# Reading a nanobody interface on a RusA endonuclease

The target surface covered by this nanobody combines a helix bearing charged and aromatic side chains, a strand running into a loop, and neighbouring loops. It belongs to a RusA family crossover junction endodeoxyribonuclease from unclassified Caldilineaceae. All structures and changes in binding described here are computed, not measured.

Target: MDVAIPFELTIYGVPVSQQTRNRERLREWRQEVNNAAKREWTEAPFDSGPLMVTITYVYDAVRLDVDNIPKPILDGLEQVVFPDDRRITDMLCRRRDLKDNLQIQTFSPVLSEALARSTPFVHISVDHAPDQGVIT

Starting nanobody: QVQLVESGGGLVQAGGSLRLSCAASGFTHSINVMAWYRQAPGKEREWVAAIIIDLGEIKYADSVKGRFTISRDNAKNTVYLQMNSLKPEDTAVYYCYVSNFKDYWGQGTQVTVSA

Numbering runs sequentially along each chain, without an antibody scheme. Every substitution is in the binder, and each variant is compared with the running best, initially the starting nanobody.

## CDR3 and the residues near it

Binder Asp103 lies against target Tyr12 and forms a salt bridge with target Arg117. What does p.Asp103Asn do?

Prediction: The variant ranks far lower. Asn103 hydrogen-bonds to target Thr119 and the Pro120 backbone, and binder Asp54 to target Asn22. These bonds apparently cannot replace the lost charge pairing.

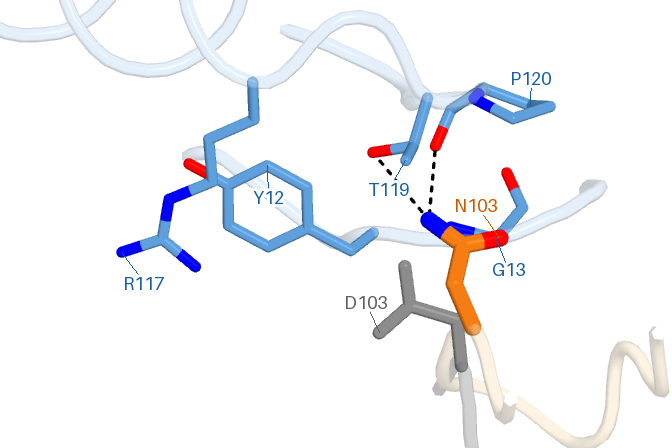
The p.Asp103Asn site, old side chain gray and new orange, with target Tyr12, Arg117, Thr119 and Pro120 in blue. Dashes in these pictures mark polar contacts in a single prediction; only those that persist from model to model count as bonds in the text.

Binder Lys102 only grazes target Tyr12. How does p.Lys102Met fare?

Prediction: It is a poorer predicted binder. Methionine brushes target Tyr12 and Glu32, and binder Ser30 replaces His29 in bonding to target Glu28. Positive charge may be useful near the acidic Glu32.

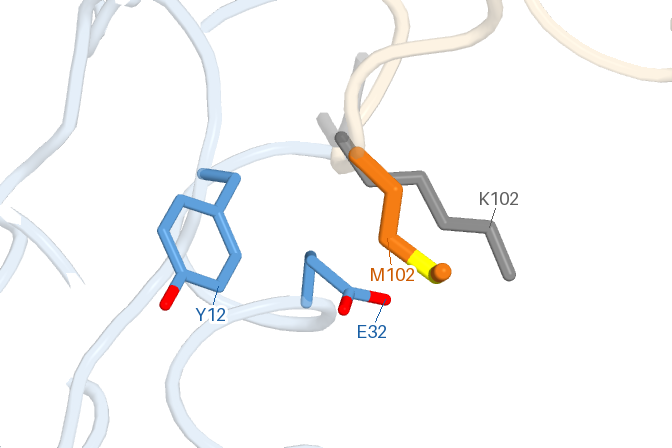
The p.Lys102Met site with target Tyr12 and Glu32.

In CDR2, Ala50 makes light contact with target Ala61. What follows from p.Ala50Phe?

Prediction: A large predicted loss results, with no reliable placement of the binder. The ring may need more room than this site offers.

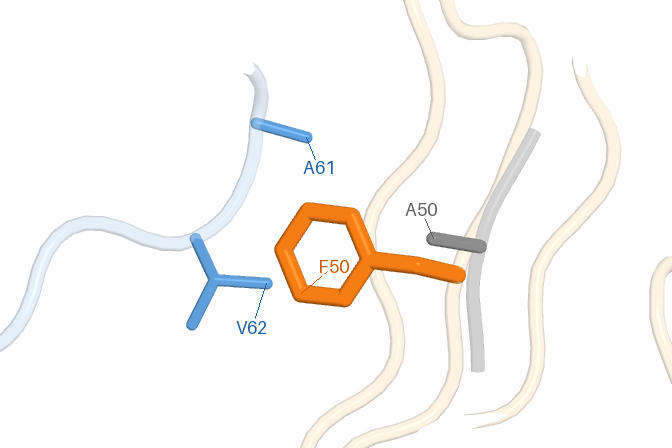
The p.Ala50Phe site with target Ala61 and Val62.

At the base of CDR3, Tyr97 skims target Gly13, Val14 and Pro120. What is the effect of p.Tyr97Val?

Prediction: It is predicted to destabilize the complex greatly. Valine has no lasting target contact. Binder Arg45 gains a bond to the target Arg117 backbone, but binder Asn32 and Ser99 lose their hydrogen bonds to target Val14, and binder Val33 loses its packing there. Tyrosine probably holds these residues in position.

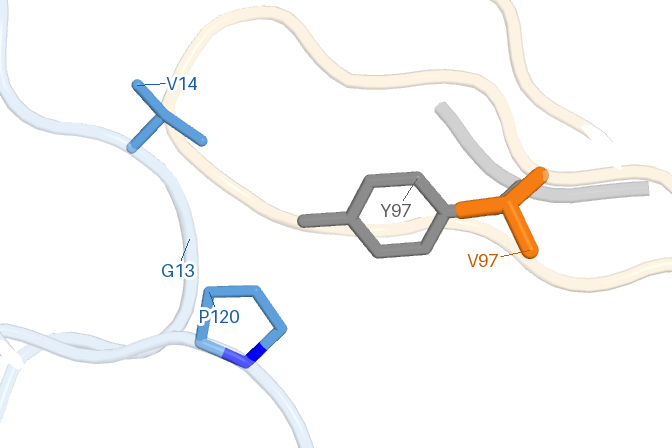
The p.Tyr97Val site with target Gly13, Val14 and Pro120.

Binder Phe101 rests on target Arg25, Glu28, Trp29 and Glu32, while Asp103 engages target Tyr12 and Arg117. How does p.Phe101His + p.Asp103Tyr compare?

Prediction: This pair ranks far lower, and its binding geometry is uncertain. Losing the salt bridge may contribute, although the two effects cannot be separated.

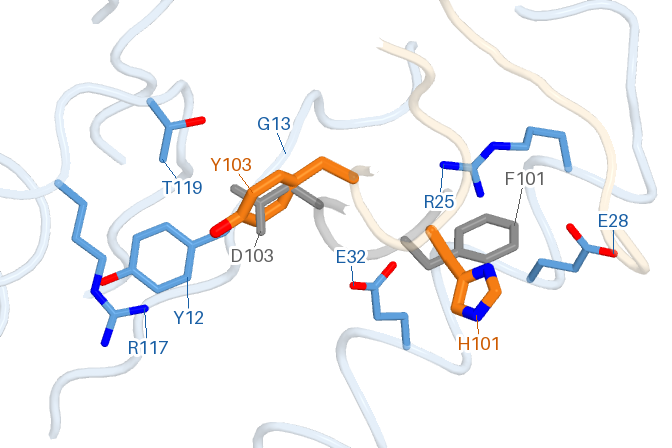
The p.Phe101His + p.Asp103Tyr sites with target Tyr12, Arg25, Glu28, Glu32 and Arg117.

## The target's Val14 loop and nearby helix

In CDR3, Ser99 sits against target Val14 and hydrogen-bonds to its backbone. What happens with p.Ser99Pro?

Prediction: The nanobody is predicted to bind much more weakly, without a dependable pose. Proline lacks the hydroxyl and restricts the backbone, and either could disturb this contact.

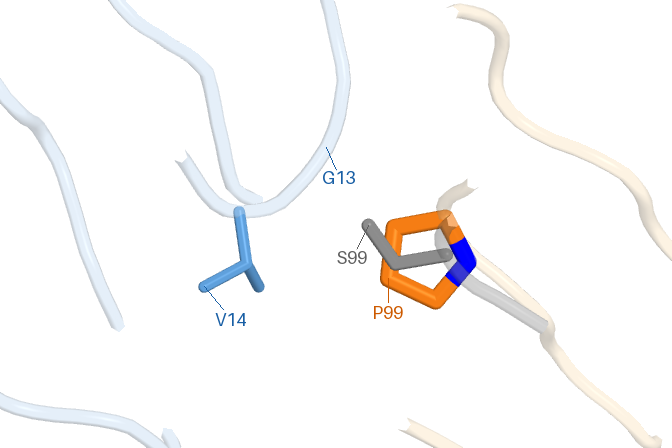
The p.Ser99Pro variant laid onto the earlier design's pose, with target Gly13 and Val14.

In CDR2, Asp54 hydrogen-bonds to target Thr20 and forms a salt bridge with Arg25, on the helix that binder Phe101 covers. What does p.Asp54Leu + p.Phe101Tyr do?

Prediction: It gives a far poorer predicted binder whose contacts are unresolved. Leucine cannot pair with arginine's charge, a plausible cause, but tyrosine's added hydroxyl could also matter.

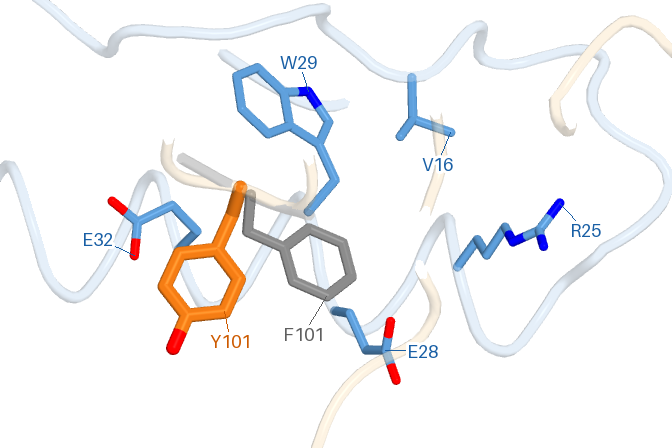
The p.Phe101Tyr site with target Arg25, Glu28, Trp29 and Glu32.

Binder Ser99 meets the target Val14 backbone with a small polar group. How does an amide fare in p.Ser99Asn?

Prediction: The predicted loss is large, and no trustworthy pose emerges. Asparagine can hydrogen-bond too, so size or geometry seems to matter.

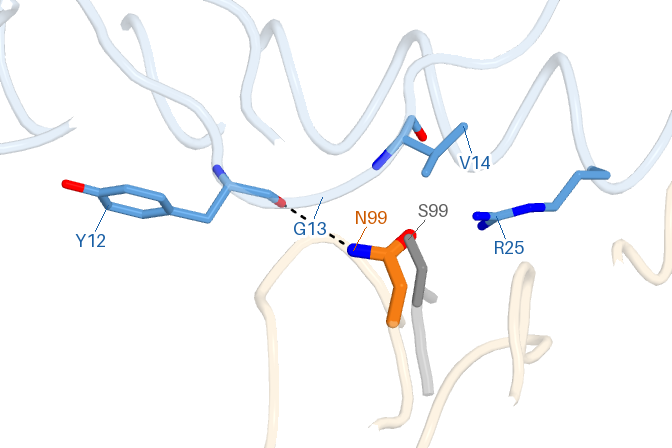
The p.Ser99Asn site with target Tyr12, Gly13, Val14 and Arg25.

What if p.Ser99Arg replaces that same serine beside target Val14 with a long, charged side chain?

Prediction: It ranks far lower, and the binder cannot be placed with confidence. Arginine is probably too bulky for such a close approach.

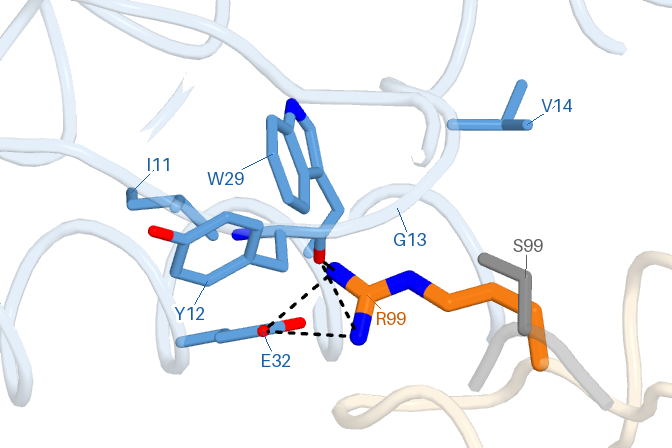
The p.Ser99Arg site with target Tyr12, Val14, Trp29 and Glu32.

Binder Ser99 contacts target Val14, and binder Asp103 contacts target Tyr12 and Arg117. What comes of p.Ser99Asn + p.Asp103Met?

Prediction: The pair is predicted to destabilize the complex severely, leaving its arrangement unclear. Asn99 alone already gives a large loss, and methionine offers no rescue.

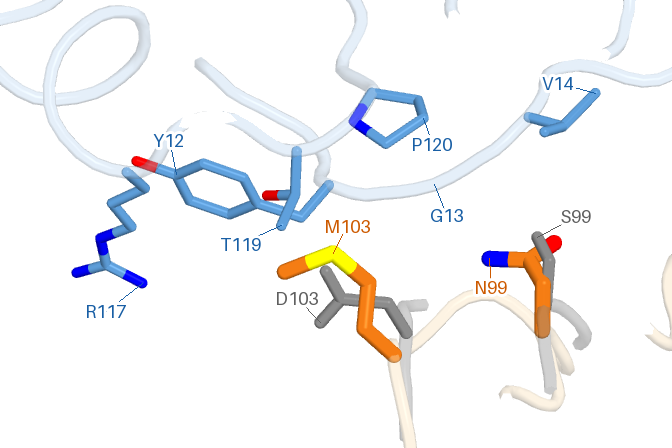
The p.Ser99Asn + p.Asp103Met sites with target Tyr12, Val14 and Arg117.

## The CDR loops around the target helix

In CDR1, His29 leans on target Glu28 and hydrogen-bonds to it, while Ile58 in CDR2 has no consistent target contact. Where does p.His29Gly + p.Ile58Glu rank?

Prediction: It ranks lower, so the starting nanobody remains the running best. Gly29 scarcely reaches target Glu28, and Glu58 finds no steady partner. Binder Ser30 trades its bond to target Arg25 for a backbone bond to Glu28, and binder Lys102 nears the like-charged target Arg39. Glycine may loosen CDR1, though neither substitution is isolated.

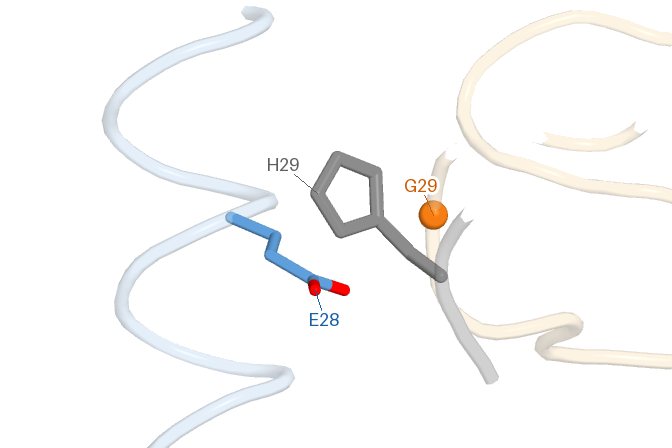
The p.His29Gly site with target Glu28.

Binder Phe101 spans target Arg25, Glu28, Trp29 and Glu32, and binder Lys102 brushes target Tyr12. What does p.Phe101Val + p.Lys102Arg do?

Prediction: This variant is predicted to bind more tightly and becomes the running best. Val101 retains packing with target Glu28, Trp29 and Glu32, while Arg102 grazes target Tyr12, Gly13 and Glu32. Binder Asp103 gains a backbone-to-backbone bond with target Tyr12 and contact with Gly13, although binder Asn32 loses its bond to target Val14. Together the substitutions may seat CDR3 closer to the strand.

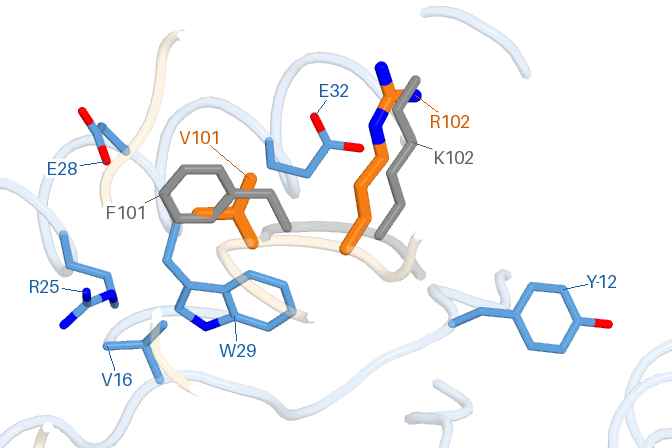
The p.Phe101Val + p.Lys102Arg sites with target Tyr12, Glu28, Trp29 and Glu32.

In CDR2, Gly56 has no persistent target contact, while Asn100 in CDR3 lightly meets target Val14, Val16 and Arg25. How does p.Gly56Asp + p.Asn100Asp fare?

Prediction: It is a poorer predicted binder. Neither aspartate engages the target steadily. Binder Arg102 gains a salt bridge with target Glu32, but binder Ser99 and Asp103 lose their bonds to the target backbone, which may outweigh it.

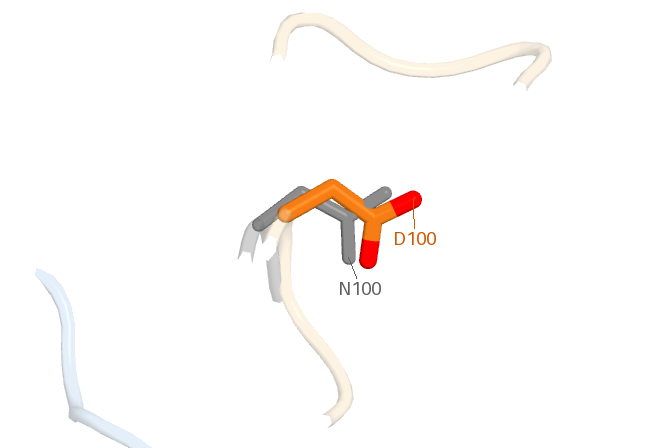
The p.Asn100Asp site, with no target residue close enough to draw.

In the running best, Asp54 pairs with target Arg25 and Ser99 bonds to the target Val14 backbone. What follows from p.Asp54Thr + p.Ser99Met?

Prediction: Much weaker binding is predicted, with no convincing pose. Methionine fits the pattern of losses on replacing Ser99, but removing the acid could contribute too.

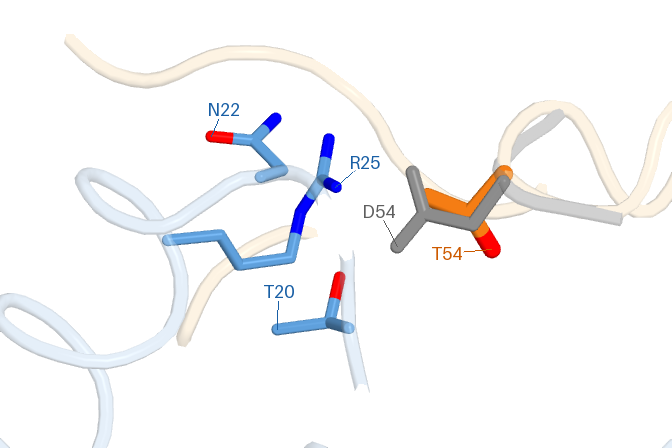
The p.Asp54Thr site, laid onto the earlier design's pose, with target Thr20, Asn22 and Arg25.

Binder Val101 lies against target Glu28, Trp29 and Glu32. What is the effect of p.Val101Pro?

Prediction: It is predicted to stabilize the complex and is carried forward. Proline rests on target Trp29 and Glu32, binder Arg102 settles against that glutamate, and binder His29 gains packing and a hydrogen bond with target Glu24. The ring may hold CDR3 in a suitable bend.

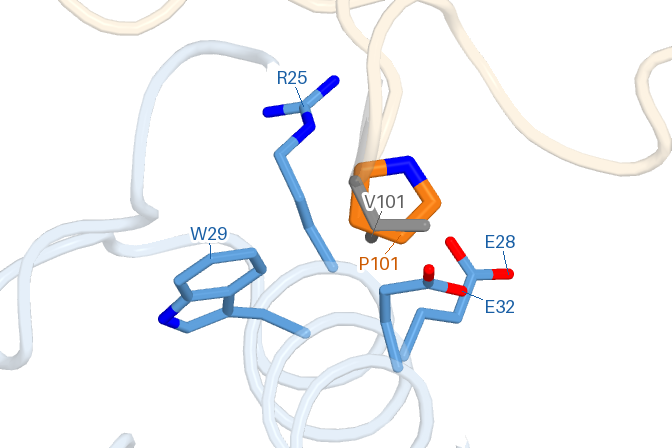
The p.Val101Pro site with target Arg25, Glu28, Trp29 and Glu32.

Ile31 in CDR1 and Asn100 in CDR3 now both just reach target Arg25. How does p.Ile31Leu + p.Asn100Ala compare?

Prediction: It brings a predicted gain, and both substitutions are kept. The Leu31 backbone bonds to target Arg25, while Ala100 makes no sustained contact. Binder Ser30 gains packing with target Arg25 and hydrogen bonds to Glu28, as binder His29 loses its bonds to target Glu24 and Glu28. CDR1 may fit the helix better, but neither substitution can take sole credit.

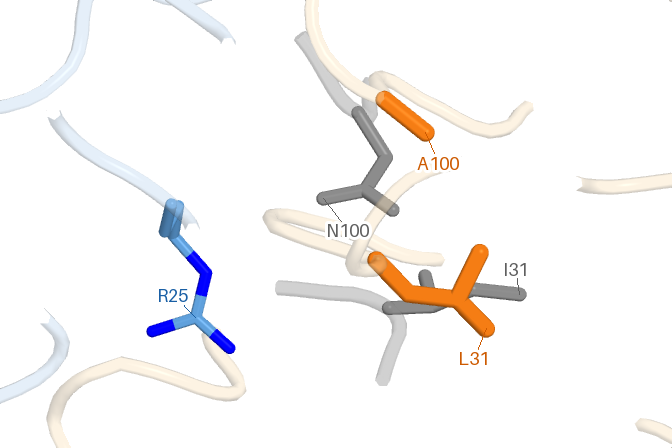
The p.Ile31Leu + p.Asn100Ala sites with target Arg25.

## The whole interface

The overall best carries p.Ile31Leu + p.Asn100Ala + p.Phe101Pro + p.Lys102Arg. It ranks far higher than the start, and its interface is modelled with confidence.

Final nanobody: QVQLVESGGGLVQAGGSLRLSCAASGFTHSLNVMAWYRQAPGKEREWVAAIIIDLGEIKYADSVKGRFTISRDNAKNTVYLQMNSLKPEDTAVYYCYVSAPRDYWGQGTQVTVSA

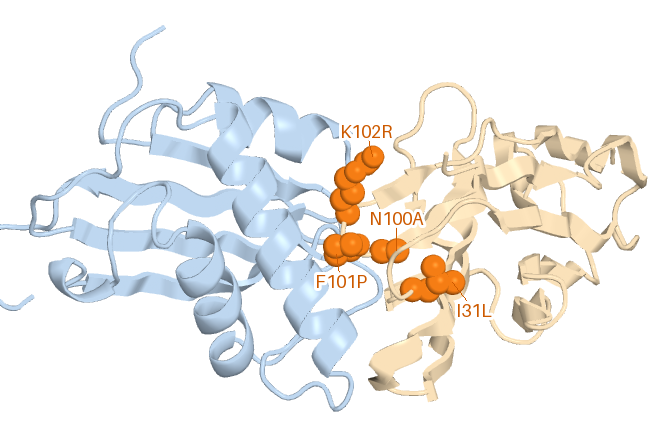
The final complex, with the target pale blue, the binder pale orange and side chains that differ from the start as orange spheres.

The predictions favor keeping the binder's polar anchors: a small hydroxyl-bearing Ser99 at the target Val14 backbone, acidic Asp103 opposite target Arg117 and, on less direct evidence, acidic Asp54 opposite target Arg25. Along the helix they favor compact Pro101 on target Trp29 and a positive residue at binder position 102 near target Glu32. Binder Leu31 and Ala100 are supported as a pair, with CDR1 hydrogen-bonding to target Arg25 and Glu28.

Untested binder residues complete the modelled interface: nonpolar Val33 and Ile52 on target Val62, aromatic Tyr37 and Trp47 on target Asp60, and Glu44 and Trp105 on target Ser118 and Thr119. The predictions argue against replacing binder Ser99, neutralizing Asp103, putting a bulky ring at position 50 or shrinking Tyr97 to valine.